# Minibinder substitutions against a bacterial carrier domain-containing protein

The target is a carrier domain-containing protein from Bacteria.

Target sequence: MKEEIKKMLEDILPLVDFDSDFLFSELDSLGITAILMTLSKAYDVDLEPTDVTPRNFRNLDSLVALVKSKQSVNGK

Starting minibinder: SNMKKFMKGLSPKERRRVELEEELKAAKALVIYFKGQKKILKKAFKKGEVNIKEYKRKRKAYKKAEKINKKEYKETKKELKNL

Here is the predicted structure of the unmutated complex.
Amino acid sequence: MKEEIKKMLEDILPLVDFDSDFLFSELDSLGITAILMTLSKAYDVDLEPTDVTPRNFRNLDSLVALVKSKQSVNGK
Amino acid sequence: SNMKKFMKGLSPKERRRVELEEELKAAKALVIYFKGQKKILKKAFKKGEVNIKEYKRKRKAYKKAEKINKKEYKETKKELKNL
């Protein structure tokens, strides 16, 4: 899942370093929106505005954990 | 990354300070982001692009997200001050 998400996000945001320990610092409002939309569609989960926090956007591992937590709720 | 190499040369306390400083920046940026999303949503509602039910639902979600990040900002600032 991690490498799949990384590839997917690199395709839409090629200037962002998704291996960064402080991923959020590389994003702007368009980048945040693109990540939410892309992951929600790819994994059929509802990423809500309240999910956009420093912790959840800290690094790639945090984004993967967020997606997995939403999949557990959906039973997927 | 350059941040990862920099972090390896730090003591545990220095590393925690850098982490808190980055979280503080992120929380502040997210407050600004959600304030902007509320403005965009209001303009879309006035143009008839969003119905009243969707407008109220999204506005509430953005307001809550803004509040969460304001709380994160305040808590992170206190922790940084006490470091």
């Amino acid at each position: 899942m991690k490498e799949e998400i990384k590839k997917m996000l690199e395709d839409i945001l090629p200037l962002v370093d998704f291996d960064s320990d402080f991923l959020f610092s590389e994003l702007d409002s368009l980048g945040i929106t693109a990540i939410l939309m892309t992951l929600s569609k790819a994994y059929d989960v509802d990423l809500e505005p309240t999910d956009v926090t420093p912790r959840n956007f800290r690094n790639l591992d945090s984004l993967v954990a967020l997606v997995k937590s939403k999949q557990s709720v959906n039973g997927k | 990354s350059n941040m990862k190499k920099f972090m390896k040369g730090l003591s545990p306390k220095e590393r925690r300070r850098v982490e808190l400083e980055e979280e503080l920046k992120a929380a502040k940026a997210l407050v600004i982001y959600f304030k902007g999303q509320k403005k965009i949503l209001k303009k879309a509602f006035k143009k008839g692009e969003v119905n009243i039910k969707e407008y109220k639902r999204k506005r509430k979600a953005y307001k809550k997200a803004e509040k969460i990040n304001k709380k994160e900002y305040k808590e992170t600032k206190k922790e940084l001050k006490n470091l």

All structures here are predicted, and every verdict on binding is computed from their interfaces rather than measured.

## Gly36Asn

Gly36Asn leaves the modelled interface essentially unchanged. Position 36 lies in the binder's second helix, and neither glycine nor asparagine makes a steady contact with the target, so the added amide has no evident partner. The starting design remains the baseline.

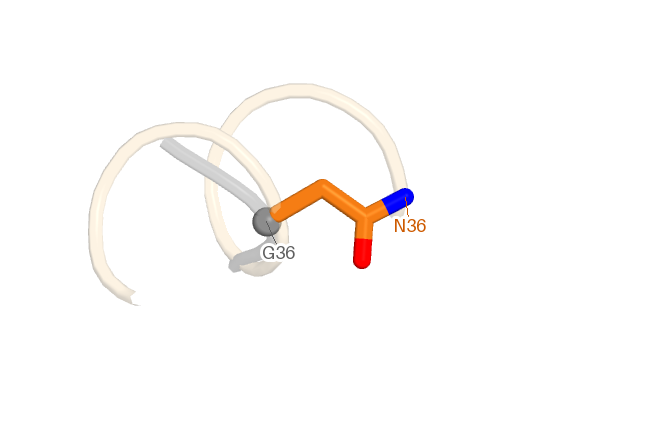
Gly36Asn has no target residue near enough to draw; close-ups show the old side chain in gray, the new one in orange and target residues in blue. Each close-up shows one of several predicted models, with close polar atoms joined by dashes; some don't hold up in repeat predictions, and the text doesn't count them.

## Gln37Phe

With Gln37Phe, the modelled interface improves. The glutamine in helix 2 has no steady target contact, whereas the phenylalanine packs against the target's Ser29. The binder's Tyr33 also changes partners, giving up its hydrogen bond to the target's Thr33 and packing against Asp28. The ring probably helps by extending the buried surface enough to outweigh the lost bond. This mutant becomes the baseline.

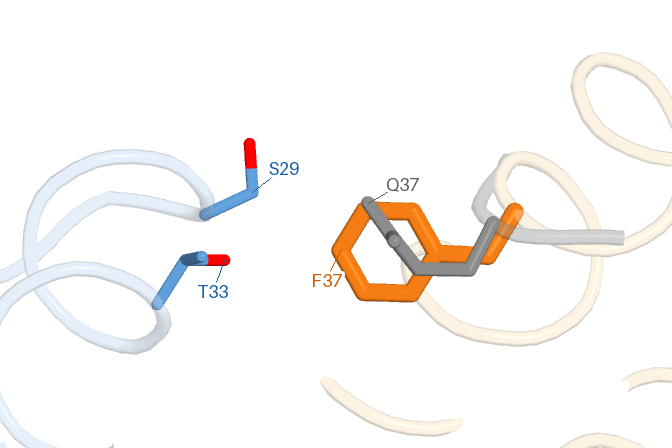
Gln37Phe with the target's Ser29 and Thr33.

## Glu19Ile/Glu23Leu/Ala26Gln/Ala29Pro

The modelled interface deteriorates sharply with Glu19Ile/Glu23Leu/Ala26Gln/Ala29Pro, and no reliable bound arrangement emerges. In the baseline, these helix 2 residues all meet the target: Glu19 lies against Phe22, Glu23 forms a salt bridge with Arg58, Ala26 touches Phe24 and Pro54, and Ala29 touches Phe24. Leucine cannot keep the salt bridge, glutamine needs more room than alanine, and proline disrupts helical hydrogen bonding. Any of these could contribute, and none is carried forward.

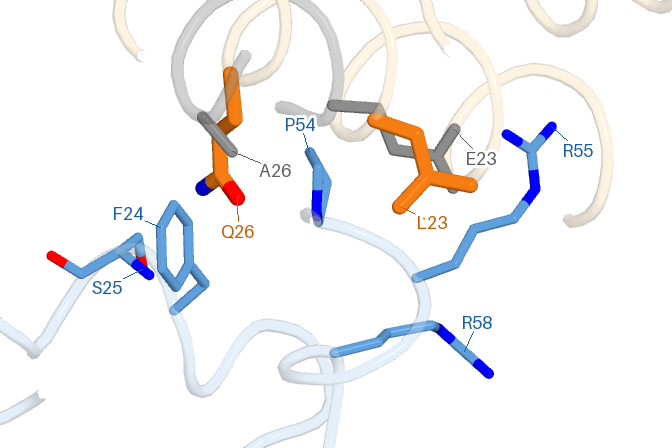
The Ala26Gln and Glu23Leu substitutions with the target's Phe24, Ser25, Pro54, Arg55 and Arg58.

## Ala65Met

Ala65Met causes a large deterioration of the modelled interface. The alanine, in the binder's third helix, rests against the target's Pro49 and Thr50. With methionine the binder cannot be placed with confidence, so there are no new contacts to read. The likely explanation is that helix 3 approaches the target too closely here to admit a long side chain. Ala65 stays.

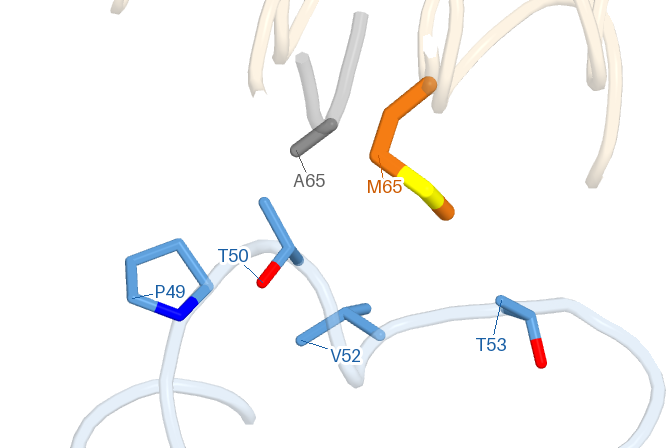
Ala65Met with the target's Pro49, Thr50, Val52 and Thr53.

## Ala26Met

Under Ala26Met, the modelled interface deteriorates markedly. Methionine touches the same target residues as alanine, Phe24 and Pro54, but the binder's Leu30, a turn along helix 2, loses its contact with Pro54. The extra bulk finds no new partner and may prop the helix away from the surface. The baseline keeps alanine.

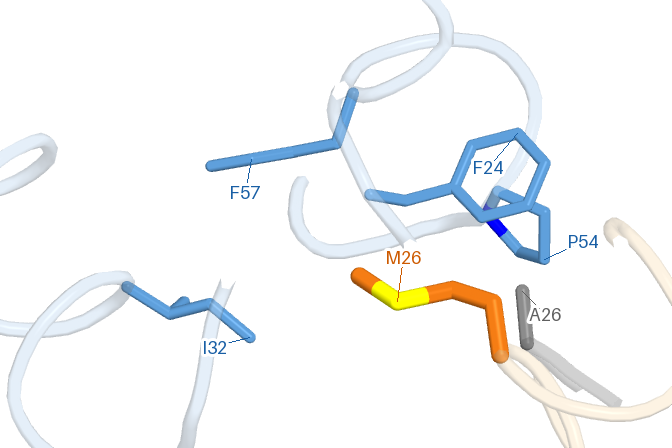
Ala26Met with the target's Phe24, Ile32, Pro54 and Phe57.

## Leu30Val

Leu30Val also makes the modelled interface deteriorate substantially. Leucine reaches from helix 2 to the target's Phe24, Val52, Thr53 and Pro54. The shorter valine keeps Phe24 and Val52 but falls short of Thr53 and Pro54. It probably leaves this largely nonpolar pocket underfilled, and its branching near the backbone suits a helix less well. The mutant is set aside.

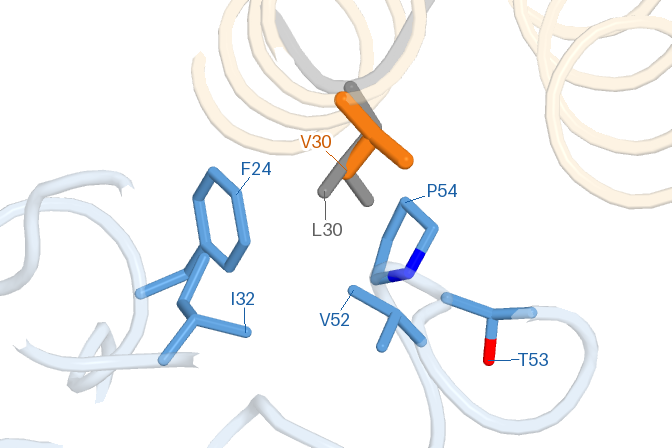
Leu30Val with the target's Phe24, Ile32, Val52, Thr53 and Pro54.

## Glu19Asp/Ala26Asp/Phe37Tyr/Ile68Leu

For Glu19Asp/Ala26Asp/Phe37Tyr/Ile68Leu, the modelled interface deteriorates severely, with no dependable placement of the binder. The original residues pack against the target's Phe22 (Glu19), Phe24 and Pro54 (Ala26), Ser29 (Phe37) and Thr50 (Ile68). Ala26Asp is the least conservative substitution and the natural suspect, since it puts a charge into a close nonpolar contact, but this mutant does not isolate it. The baseline stands.

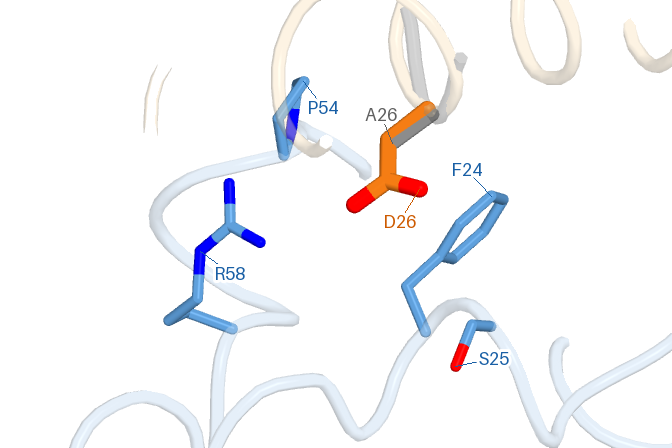
The Ala26Asp substitution with the target's Phe24, Ser25, Pro54 and Arg58.

## Phe34Tyr/Phe37Thr/Ala61Val/Ala65Gly

Phe34Tyr/Phe37Thr/Ala61Val/Ala65Gly brings a steep deterioration in the modelled interface and leaves the binder's position uncertain. In the baseline, the binder's Phe34, Ala61 and Ala65 gather around the target's Pro49, with Phe34 also touching Val52 and Ala65 touching Thr50. The mutant adds a hydroxyl, adds bulk and removes a methyl group within this one cluster, while also taking away the ring that covers the target's Ser29. These effects cannot be separated, and all are dropped.

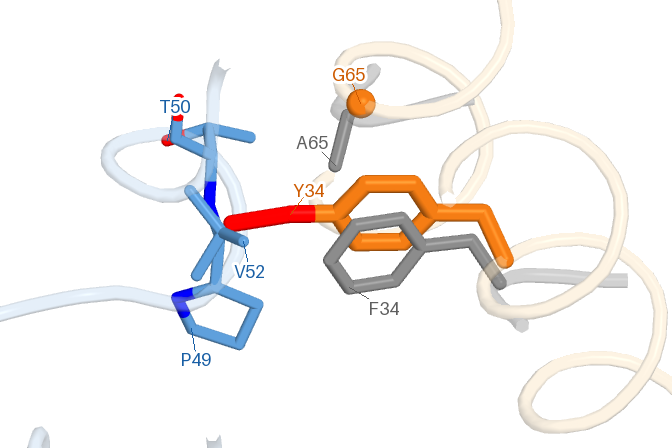
The Phe34Tyr and Ala65Gly substitutions with the target's Pro49, Thr50 and Val52.

## Ile68Ser

Ile68Ser alone is enough for the modelled interface to deteriorate greatly. Isoleucine packs from helix 3 against the target's Thr50, and with serine no trustworthy complex is predicted. A small polar residue presumably cannot supply the nonpolar cover that isoleucine gives the threonine, and it may also weaken the helix. Ile68 is retained.

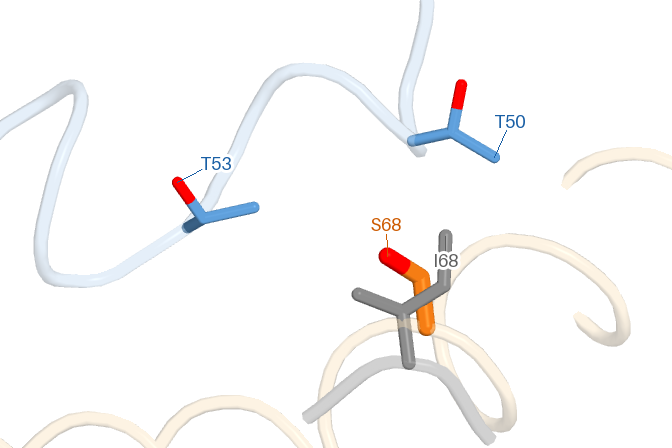
Ile68Ser with the target's Thr50 and Thr53.

## Leu30Tyr

With Leu30Tyr, the modelled interface holds about level. Tyrosine keeps the target's Val52, Thr53 and Pro54 and trades Phe24 for Ile32. Helix 2 resettles around it: the binder's Ala29 leaves the target's Phe24, Glu22 and Glu23 now pack against that ring, and Glu22 hydrogen-bonds to the target's Ser25. The pocket appears to have room for an aromatic residue, but the new contacts bring no net gain. The baseline is unchanged.

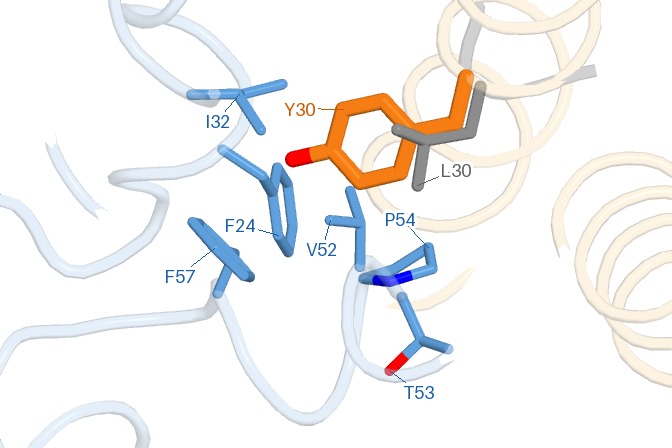
Leu30Tyr with the target's Phe24, Ile32, Val52, Thr53, Pro54 and Phe57.

## Leu30Phe

Leu30Phe improves the modelled interface by a wide margin. Like tyrosine, phenylalanine exchanges the target's Phe24 for Ile32 and keeps Val52, Thr53 and Pro54. The binder's Glu22 and Glu23 again replace Ala29 against Phe24, and Glu22 again bonds to the target's Ser25.

The contacts therefore do not explain why the two rings fare so differently. A plausible inference is that both fill the pocket better than leucine, but tyrosine forfeits the benefit by burying a hydroxyl without a good partner. This mutant, carrying Phe30 and Phe37, is the new baseline.

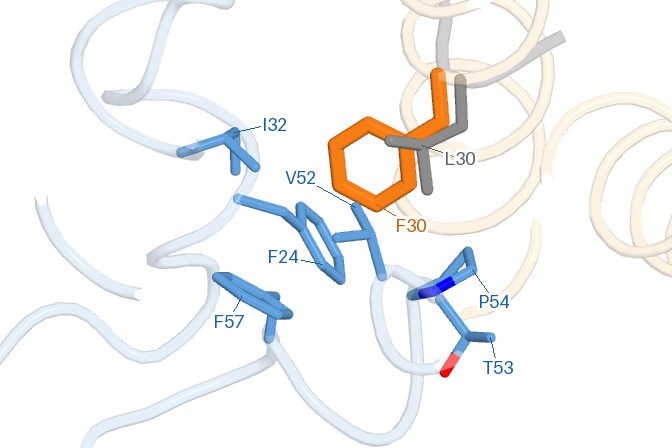
Leu30Phe with the target's Phe24, Ile32, Val52, Thr53, Pro54 and Phe57.

## Lys63Tyr

The modelled interface is much the same after Lys63Tyr. Neither residue at this helix 3 position makes steady contact with the target, so the ring adds no packing across the interface. The neighbouring Lys64 loses touch with the target's Thr50 at no apparent cost. Lys63 stays in the baseline.

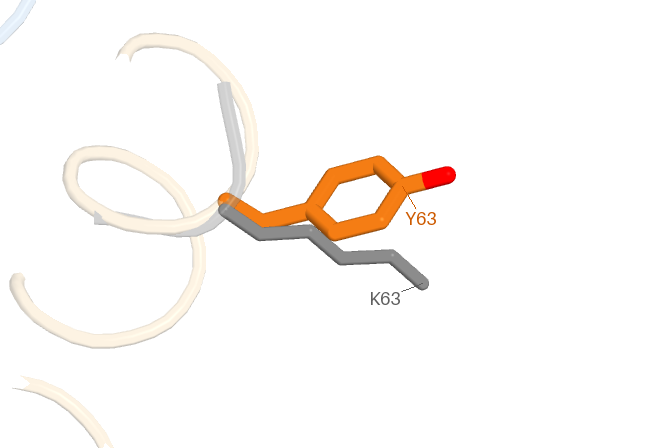
Lys63Tyr, with no target residue close enough to be drawn.

## Glu22Met/Tyr33Met/Ile40Leu/Glu72Ala

Together, Glu22Met/Tyr33Met/Ile40Leu/Glu72Ala improve the modelled interface. In helix 2, Met22 keeps the glutamate's packing against the target's Phe22 and Phe24 but loses the hydrogen bond to Ser25. Met33 stays on the target's Ser29 and Ile32, giving up the tyrosine's contact with Asp28 and its hydrogen bond to the Leu27 backbone. Binder positions 40, in helix 2, and 72, in helix 3, have no steady target contact before or after.

An uncharged, flexible side chain may suit the target's phenylalanines better than glutamate does, and leucine and alanine may help the helices form. No substitution can be credited individually, though the lost hydrogen bonds are evidently dispensable in this combination. The whole set enters the baseline.

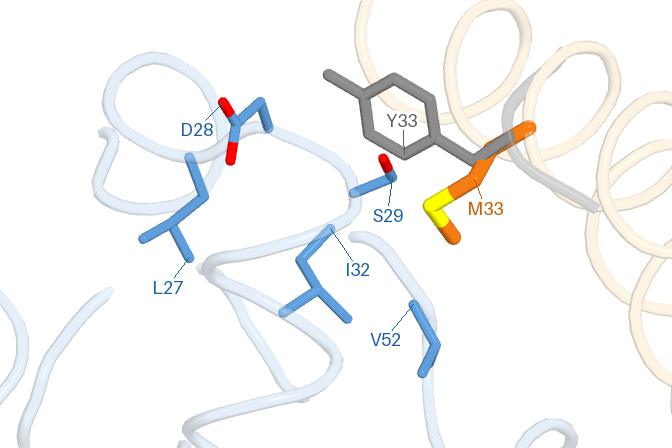
The Tyr33Met substitution with the target's Leu27, Asp28, Ser29, Ile32 and Val52.

## Lys4Arg

Lys4Arg makes no appreciable difference to the modelled interface. From helix 1, lysine forms a salt bridge with the target's Asp21 and a hydrogen bond to the backbone of Asp19, and arginine does the same. Either long, positively charged side chain seems to satisfy this acidic loop. The baseline keeps lysine.

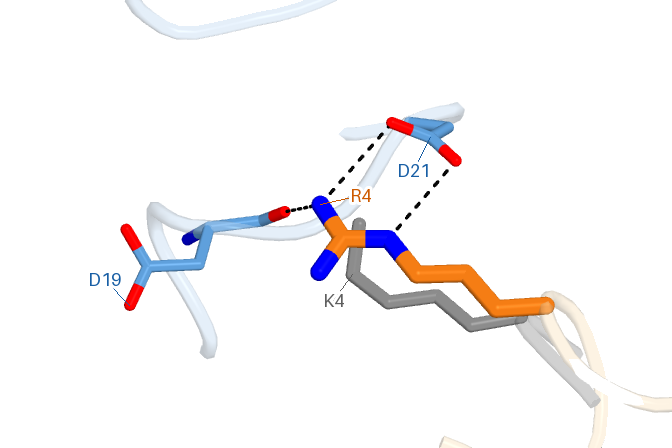
Lys4Arg with the target's Asp19 and Asp21.

## Phe30Trp

On substituting Phe30Trp, the modelled interface deteriorates heavily. Tryptophan retains the target's Ile32, Val52, Thr53 and Pro54 and also reaches Phe24 and Phe57, but the binder's Ala65 loses contact with the target's Thr50. The larger ring probably overfills the pocket and disturbs the seating of helix 3, so touching more of the target does not amount to a better fit. Phe30 remains.

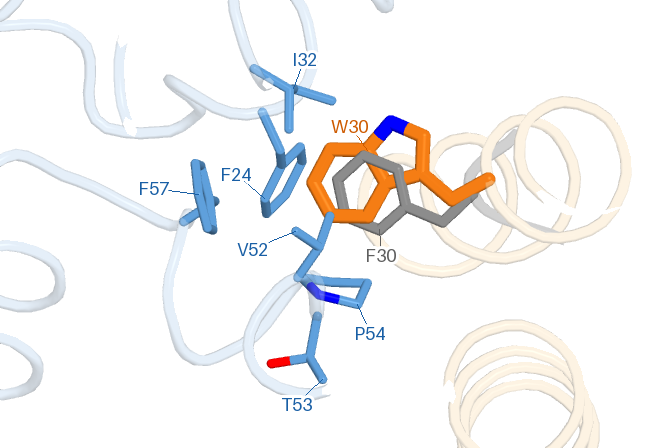
Phe30Trp with the target's Phe24, Ile32, Val52, Thr53, Pro54 and Phe57.

## Met3Ile/Ala26Glu/Ala27Arg/Phe34Tyr

Met3Ile/Ala26Glu/Ala27Arg/Phe34Tyr leads to a major deterioration of the modelled interface, and no convincing bound arrangement is found. In the baseline, Met3 packs from helix 1 against the target's Phe22. In helix 2, Ala26 meets the target's Phe24 and Pro54, Ala27 only grazes Pro54, and Phe34 lies on Pro49 and Val52. Large charged residues beside Pro54 may crowd the contact, in keeping with the Ala26Met result. Phe34Tyr is never tested alone, so its share is unknown. The baseline is kept.

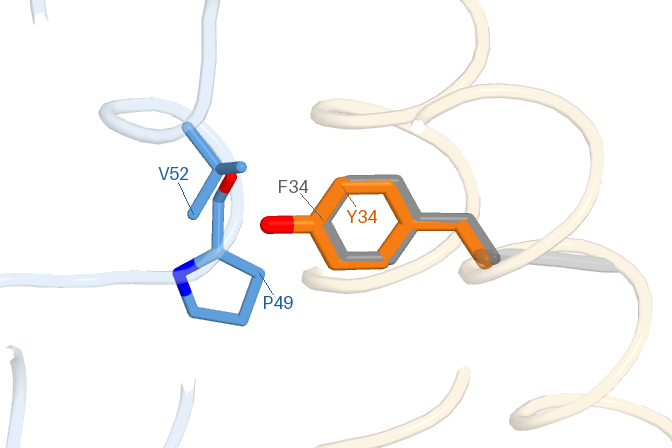
The Phe34Tyr substitution, laid onto the baseline's pose, with the target's Pro49 and Val52.

## The resulting design

The best design carries Glu22Met/Leu30Phe/Tyr33Met/Gln37Phe/Ile40Leu/Glu72Ala. Its modelled interface is confidently predicted and greatly improved over that of the starting design.

Final sequence: SNMKKFMKGLSPKERRRVELEMELKAAKAFVIMFKGFKKLLKKAFKKGEVNIKEYKRKRKAYKKAEKINKKAYKETKKELKNL

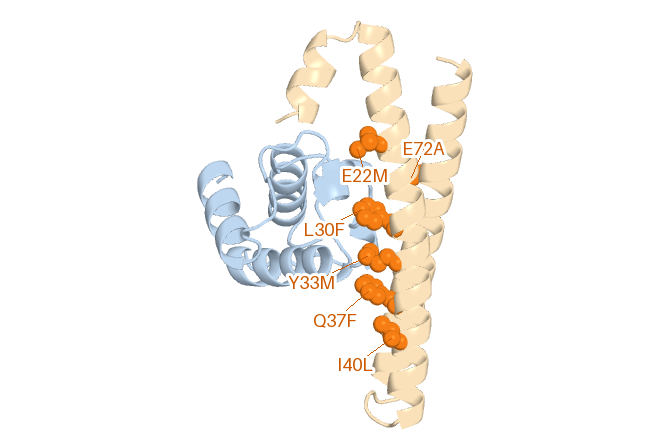
The whole final complex, with the target in pale blue, the binder in pale orange and the side chains that differ from the start as orange spheres.

## What the predictions favor against this target

The predictions favor closely fitted, mostly nonpolar packing, centred on binder position 30 in the pocket formed by the target's Ile32, Val52, Thr53 and Pro54. Phenylalanine fits best of the residues tried. Leucine and tyrosine are tolerated, while valine appears too small and tryptophan too large. Phenylalanine at binder position 37 usefully covers the target's Ser29, with Met33 alongside on Ser29 and Ile32.

Around this centre, the models favor alanine at binder position 26, against the target's Phe24 and Pro54, and at position 65, against Pro49 and Thr50. Position 68 appears to need a sizeable nonpolar side chain such as isoleucine over Thr50. The binder's Phe34, Ala61 and Tyr62 complete the packing around Pro49, and its Met3, Met7, Glu19 and Met22 surround the target's Phe22, although none of these is tested alone.

The polar contacts retained in the final model link binder Lys4 to the target's Asp19 backbone and Asp21, Glu23 to Arg58, and Asn69 to the Val52 backbone. Arginine serves equally well at position 4, and the substitutions tried at the noncontacting positions 36 and 63 offer nothing. The predictions argue most clearly against added bulk at 26 or 65, a small polar residue at 68, and underfilling or overfilling the pocket at 30.